# Minibinder design review: a PepSY domain-containing protein

The target was a PepSY domain-containing protein from Pseudomonadota.

Target sequence: MNKQLFRIALPLLLALSAGAASAHGDVKCTTKPKSEWKPHEELAQKLTKEGWQIRRMEATNSCYEVYAKDPKGKRVEAFFDPVTFARVEE

Starting binder: VPPEEEERRFEAEFDRLEYEFWRALDAAEAEGGEEAERAVEEAYDRLFALLDRYNPGSNSYYFRDRSN

Predicted starting complex, target first:
Amino acid sequence: MNKQLFRIALPLLLALSAGAASAHGDVKCTTKPKSEWKPHEELAQKLTKEGWQIRRMEATNSCYEVYAKDPKGKRVEAFFDPVTFARVEE
Amino acid sequence: VPPEEEERRFEAEFDRLEYEFWRALDAAEAEGGEEAERAVEEAYDRLFALLDRYNPGSNSYYFRDRSN
């Protein structure tokens, strides 16, 4: 697990109490309908050229969710806006 | 095992491991501590081990549309 994710989650838990809604279910990428989304193959091609090794991709209601090794070889789960292909941080 | 059944078993296992990962992450966010962090790392490792076992090739990936 990336220390960045742990540090971000830890301060939120301490500040907002354990009753806060889980952030993992709230990732929102686009408000555009699926008819405006670019093909997932285009995102895969872009990421592959950047050095990612994609294992799995899912379309959610608003995102492309990618399970991959990033260019540094690190295992990551990443969310991308399916219209702009911008990475969306959780 | 037939290919179609193999795919169903893979997806069921992925969903189960993904659920366990998110539960572990939620628990770590709520409780903190080294044991909670270790549970998250173990869940993450199991998920990626499954994906590595079923990787269809170096130039391809599995895609699933789970939108409504």
């Amino acid at each position: 697990m990336n220390k960045q994710l742990f540090r971000i989650a830890l301060p939120l838990l301490l500040a907002l109490s354990a009753g806060a809604a889980s952030a993992h279910g709230d990732v929102k990428c686009t408000t555009k309908p699926k008819s405006e989304w670019k093909p997932h193959e285009e995102l895969a091609q872009k990421l592959t050229k950047e050095g990612w090794q994609i294992r799995r991709m899912e379309a959610t209601n608003s995102c492309y969710e990618v399970y991959a090794k990033d260019p540094k070889g690190k295992r990551v789960e990443a969310f991308f806006d399916p219209v702009t292909f911008a990475r969306v941080e959780e | 095992v037939p290919p179609e059944e193999e795919e169903r078993r893979f997806e069921a296992e992925f969903d189960r491991l993904e659920y366990e990962f998110w539960r572990a992450l939620d628990a770590a966010e709520a409780e903190g501590g080294e044991e909670a962090e270790r549970a998250v790392e173990e869940a993450y490792d199991r998920l990626f081990a499954l994906l590595d076992r079923y990787n269809p090739g170096s130039n391809s990936y599995y895609f699933r549309d789970r939108s409504n």

All structures and binding effects described here were computed, and none was measured in an experiment.

## The binder's tail and the surface around target Tyr67

The first variant, Asn68Gln at the binder's C-terminus, was predicted to leave binding about unchanged. Both residues lay against target Asn61 and hydrogen-bonded to it through their backbone, so the extra methylene apparently added little.

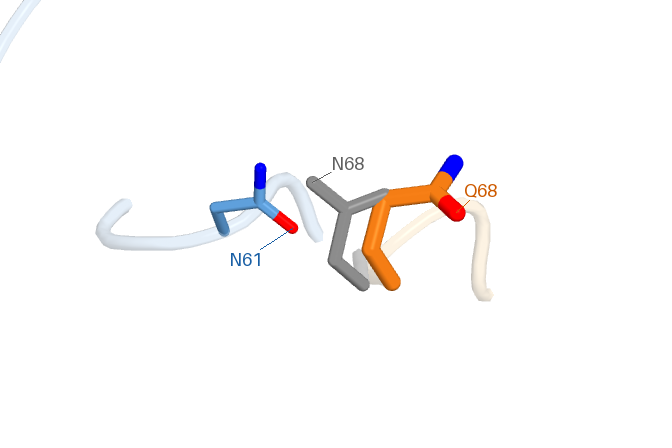
Asn68Gln beside target Asn61, with the old side chain gray, the new one orange and the target blue. Throughout, dashed lines are the polar contacts of just the one model drawn; the text follows the consensus of the predictions, so the two can differ.

Phe14Pro in helix 1, with Glu41Lys and Leu51Gln in helix 2, was expected to give a weaker binder. Positions 14 and 51 both lost their packing on target Arg56 and Tyr67, and the binder shifted; neither residue at 41 made steady contact. Proline disrupts helices and glutamine is more polar than leucine, so either could have contributed.

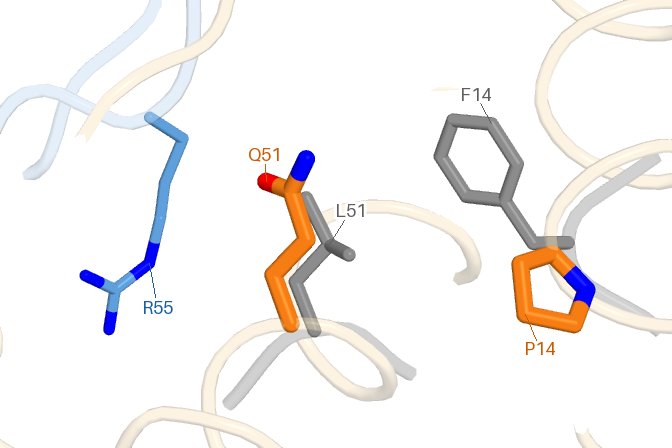
Leu51Gln and Phe14Pro with target Arg55, the old binder overlaid on the new pose.

The helical mutations Trp22Tyr, Ala30Leu and Leu51Trp were predicted to diminish binding. Tyr22 retained contact with target His24 but not Glu77, while Leu30 stayed unengaged. In an altered pose, Trp51 kept only target Arg55, as glutamine had, suggesting that leucine's shape fitted this site better.

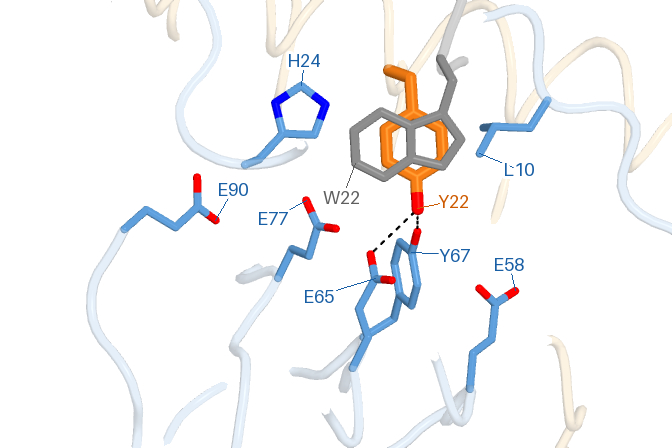
Trp22Tyr among target residues including His24, Tyr67 and Glu77.

Pairing Leu47Phe in helix 2 with Arg64Trp in the binder's strand was also predicted to diminish binding. The variant could not be placed reliably, leaving its contacts unknown. Tryptophan cannot reproduce Arg64's salt bridge to target Glu58, which was one possible cost.

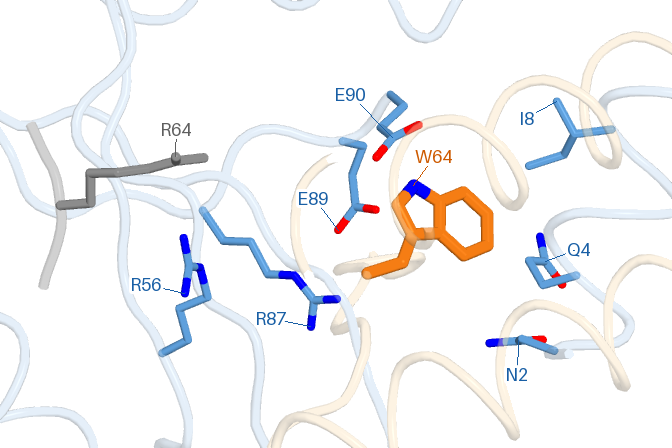
Arg64Trp overlaid on the earlier design's pose, with target residues including Arg56, Glu89 and Glu90.

On its own, Leu47Phe was expected to make a weaker binder. The ring rested on target Tyr67 as leucine had, but binder Tyr44 lost its hydrogen bond to the backbone of target Glu77. The added bulk may have disturbed this neighbor one helical turn away.

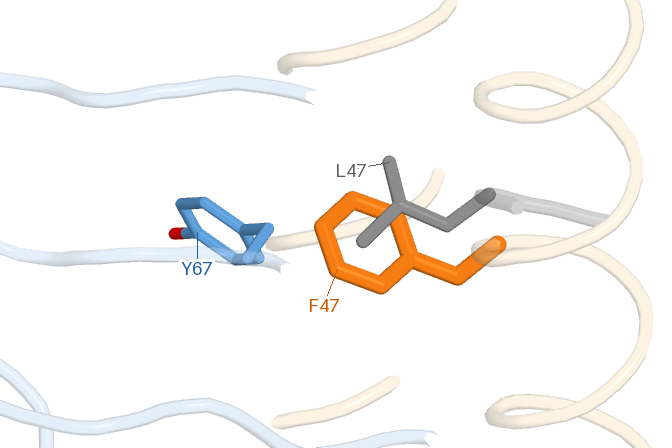
Leu47Phe against target Tyr67.

## The helices along target Arg56 and Arg75

Glu11Arg with Tyr44Phe was predicted to diminish binding. In helix 1, the charge reversal removed a salt bridge to target Arg56 and left no steady contact. In helix 2, Phe44 packed against target Tyr67, Arg75 and Val76 but lacked the hydroxyl to bond with the target backbone. Either loss might have mattered.

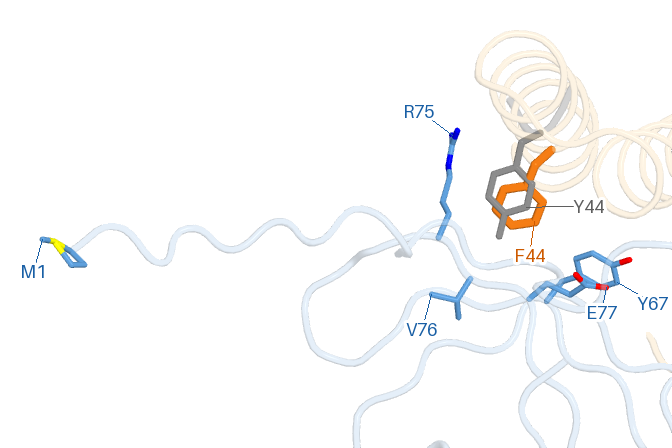
Tyr44Phe with target Tyr67, Arg75, Val76 and Glu77.

Phe10Tyr with Tyr44Trp was predicted to boost binding, and this variant became the current lead. Where Phe10 had only grazed target Arg56, Tyr10 formed a hydrogen bond. Trp44 gave up the bonds to the target backbone but spread its larger ring across target Phe6, Tyr67, Arg75, Val76 and Glu77. Broader packing may have compensated, although neither mutation was tested alone.

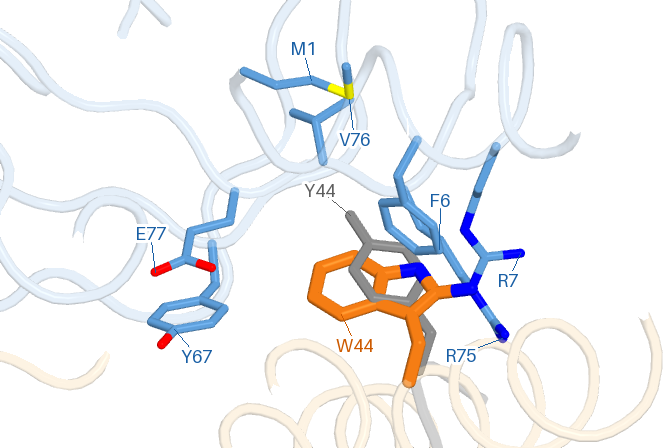
Tyr44Trp with target Phe6, Tyr67, Arg75, Val76 and Glu77.

Adding Phe14Ile and Glu41Asn to this lead was expected to yield a weaker binder. Ile14 still reached target Arg56 but not Glu58 or Tyr67, and position 41 lost its contact with target Leu10. Binder Tyr10's hydrogen bond also disappeared. A flat ring at 14 probably spanned this surface better than a branched side chain.

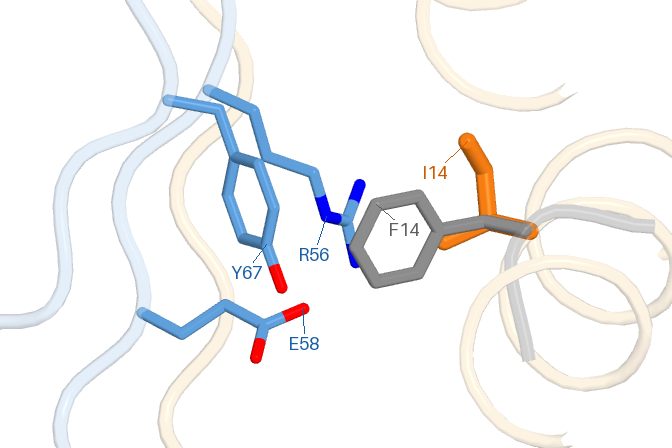
Phe14Ile with target Arg56, Glu58 and Tyr67.

Tyr10His and Phe14Tyr, combined with Arg66Tyr in the tail, were predicted to diminish binding sharply. His10 scarcely reached target Arg56, and Tyr66 traded a salt bridge with target Glu58 for a hydrogen bond to Arg56. Tyr14 gained hydrogen bonds to target Glu58 and Tyr67, but the binder moved and left target Phe6. The new bonds apparently could not offset the lost charge pairing and packing.

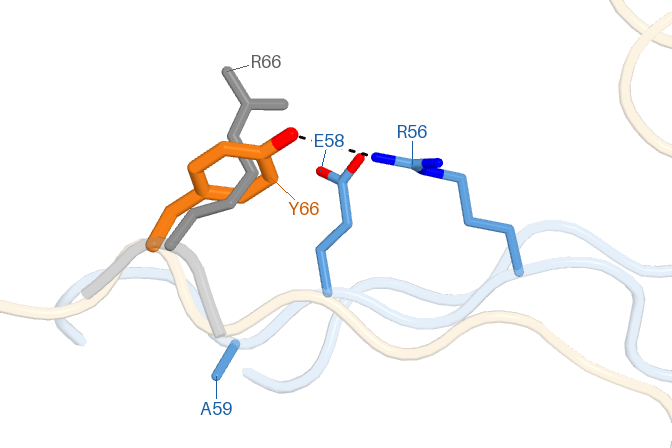
Arg66Tyr with target Arg56, Glu58 and Ala59.

A variant carrying Val40Asp, Trp44Glu and Phe48Ser in helix 2 was expected to be a much weaker binder. Both acids formed salt bridges to target Arg75, and Glu44 also paired with target Arg55. However, most of the original residues' packing vanished, and the repositioned helix 1 lost contacts with target Arg56. This basic patch seemed to need nonpolar coverage more than additional charge.

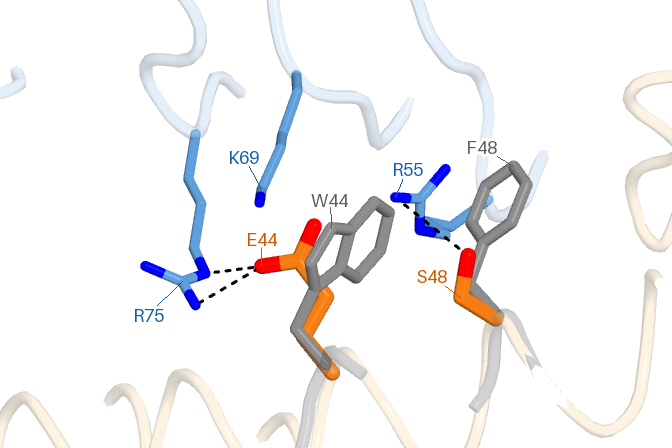
Trp44Glu and Phe48Ser with target Arg55, Lys69 and Arg75, the old binder overlaid on the new pose.

The single mutation Glu11Asn was predicted to boost binding greatly and was carried forward. A hydrogen bond replaced the salt bridge to target Arg56, while binder Tyr10 gained packing on that arginine and Leu47 returned to target Tyr67. A shorter, neutral partner may have let neighboring residues settle, though the contacts do not fully explain so large a gain.

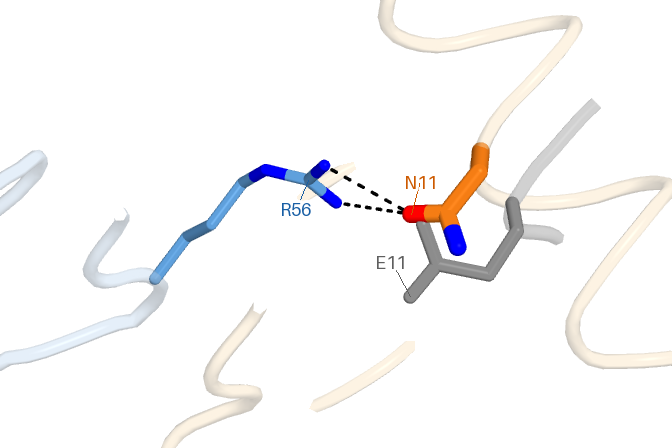
Glu11Asn beside target Arg56.

## The paired strands and the target's acidic patch

Trp22Arg, Tyr62Pro and Asn68Gln together left predicted binding about the same and were not adopted. In a shifted pose, Arg22 stayed against target His24 while adding salt bridges to Glu65 and Glu77 and a hydrogen bond to Tyr67. In the binder's strand, Pro62 lost the backbone hydrogen bond to target Arg55. Gln68 remained beside target Asn61.

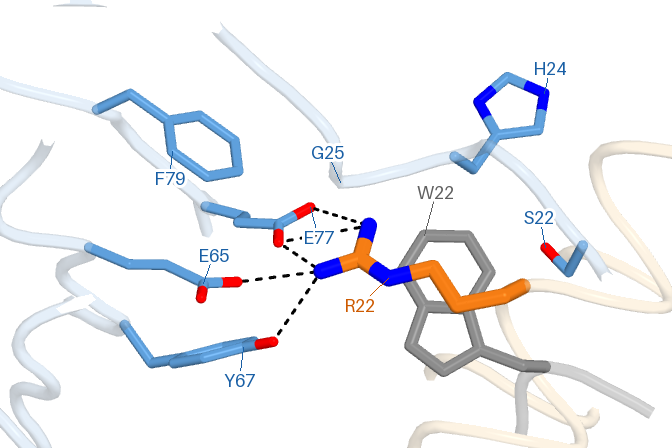
Trp22Arg with target His24, Glu65, Tyr67 and Glu77.

Tested alone, Tyr62Pro was predicted to diminish binding. Proline has no backbone NH to donate, and it kept the pairing with target Met57 but lost that with Arg55, along with packing on Arg56. This suggested that the previous variant's other mutations, most plausibly Trp22Arg, had offset a penalty from proline.

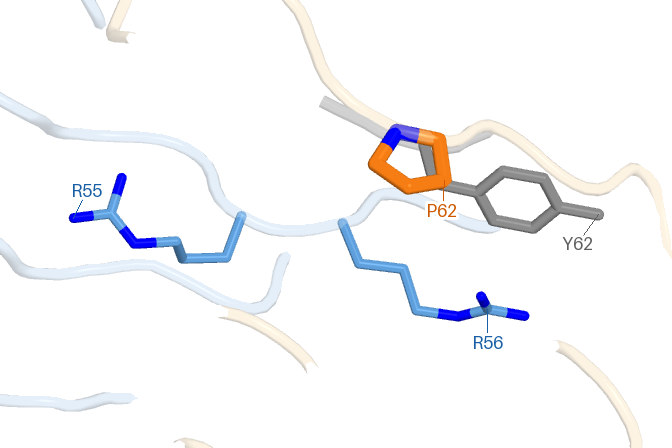
Tyr62Pro with target Arg55 and Arg56.

The helical combination Phe21Tyr, Trp22Arg and Phe48Trp was expected to be a stronger binder and became the current lead. The pose changed, and Arg22 again paired with target Glu65 and Glu77, now with the strand intact. Trp48 added target Arg55 to its predecessor's contacts with Tyr67, Ala68 and Arg75, whereas Tyr21 left target Phe6 and only brushed Glu77. Complementary charge and wider aromatic coverage were both plausible contributors.

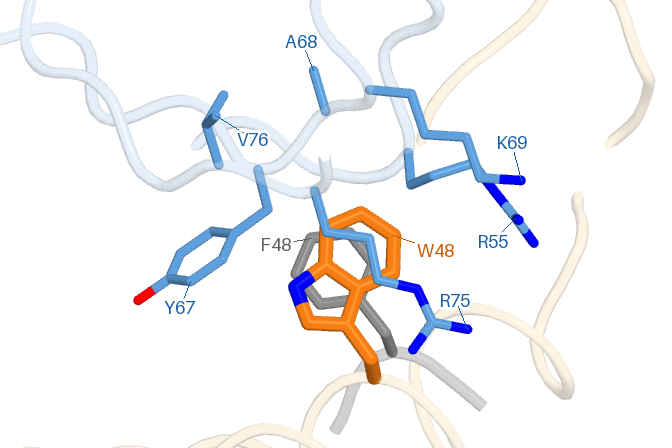
Phe48Trp with target Arg55, Tyr67, Ala68 and Arg75.

Introducing Phe14Asp, Glu18Pro and Arg66Met was predicted to diminish binding severely. Asp14 replaced packing on target Arg56 and Tyr67 with a backbone hydrogen bond to Arg56. Pro18 lost the hydrogen bond to target Tyr67 and may have distorted helix 1. Met66 preserved backbone pairing with target Ala59 but, being uncharged, forfeited salt bridges to Glu58 and Glu65.

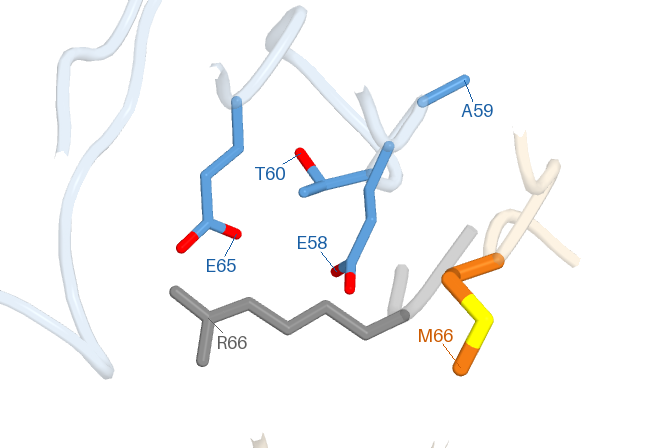
Arg66Met with target Glu58, Ala59, Thr60 and Glu65.

With Tyr62His and Arg64Gly in the strand, the next variant was expected to be a weaker binder. Backbone pairing survived at both positions, and His62 still lay against target Arg56. Glycine removed Arg64's packing and salt bridge with target Glu58 and probably loosened the strand, although its effect was not isolated.

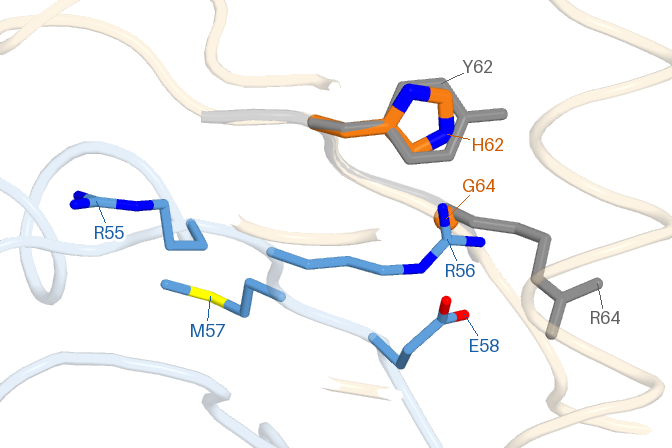
Arg64Gly and Tyr62His along target Arg55, Arg56, Met57 and Glu58.

## The binder's loops and helical flanks

Glu37Arg in helix 2 and Ser60Glu in the following loop had little predicted effect and were not kept. Position 37 made no lasting contact with either charge, and position 60 only skimmed target Ile54 before and after. Both were probably too peripheral to matter.

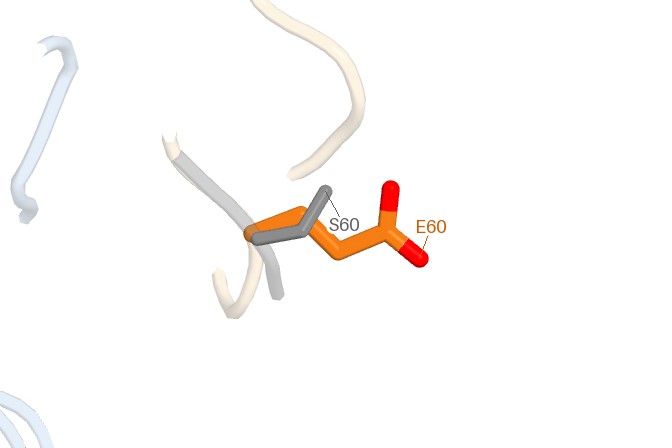
Ser60Glu, with no target residue near enough to draw.

Glu18His in helix 1, with Ser58Pro in the loop, was expected to bind about as well as the current lead, which stayed in place. His18 removed a negative charge near target Glu58, Glu65 and Glu77 and hydrogen-bonded to Tyr67 and Glu77; position 58 remained unengaged. Lost packing by binder Arg22 and Leu47 may have cancelled any benefit.

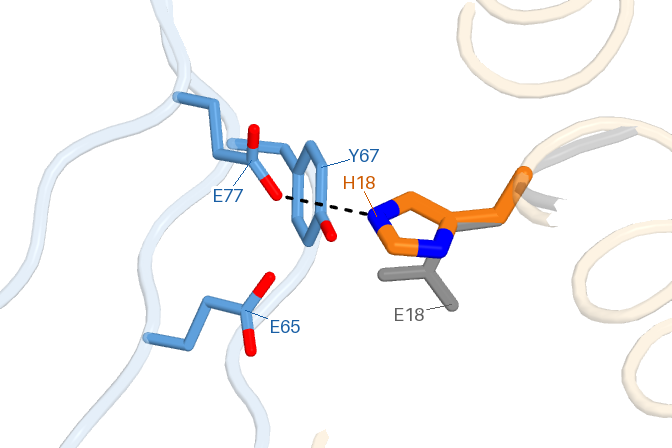
Glu18His with target Glu65, Tyr67 and Glu77, the old binder overlaid on the new pose.

Asn68Gln, applied to the current lead, left predicted binding essentially unchanged and was not retained. Its backbone hydrogen bond to target Asn61 persisted while the packing disappeared, suggesting that this side chain contributed little.

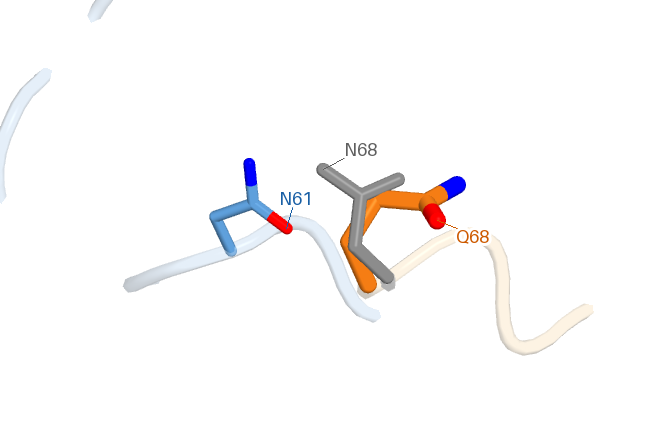
Asn68Gln next to target Asn61.

## The interface as a whole

The best design carried Phe10Tyr, Glu11Asn, Phe21Tyr, Trp22Arg, Tyr44Trp and Phe48Trp, and was expected to be a much stronger binder than the starting design.

Its sequence: VPPEEEERRYNAEFDRLEYEYRRALDAAEAEGGEEAERAVEEAWDRLWALLDRYNPGSNSYYFRDRSN

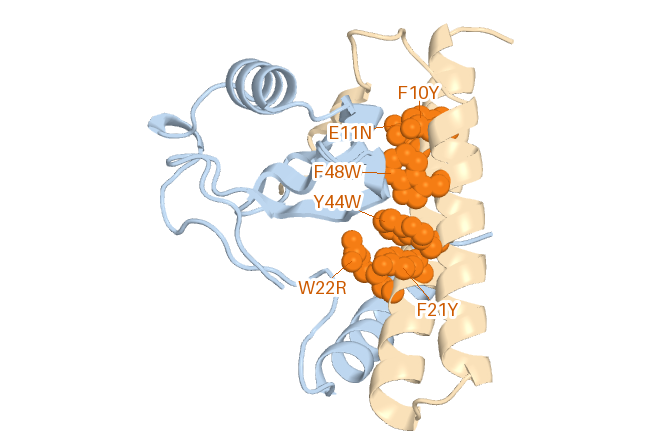
The final complex, with the target pale blue, the binder pale orange and the mutated side chains as orange spheres.

The predictions favored broad nonpolar coverage of target Arg55, Arg56, Tyr67 and Arg75, supplied by aromatics at binder positions 14, 44 and 48 and leucines at 47 and 51. Beside target Arg56, they favored neutral hydrogen-bonding residues, binder Tyr10 and Asn11; only Glu11Asn was shown to help on its own. Target Glu58, Glu65 and Glu77 were well matched by binder arginines at 22, 64 and 66. The preferred designs also preserved backbone pairing from binder 62, 64 and 66 to target Arg55, Met57 and Ala59, alongside the unmutated binder rings Tyr61 and Phe63 against target His40 and Met57.

The predictions argued against proline at binder position 62 and phenylalanine at 47. With less certainty, because the mutations came in groups, they disfavored proline in helix 1, replacing Phe14 or Leu51, removing Arg64 or Arg66, and exchanging the helix 2 aromatics for acidic or small side chains, even where new salt bridges formed.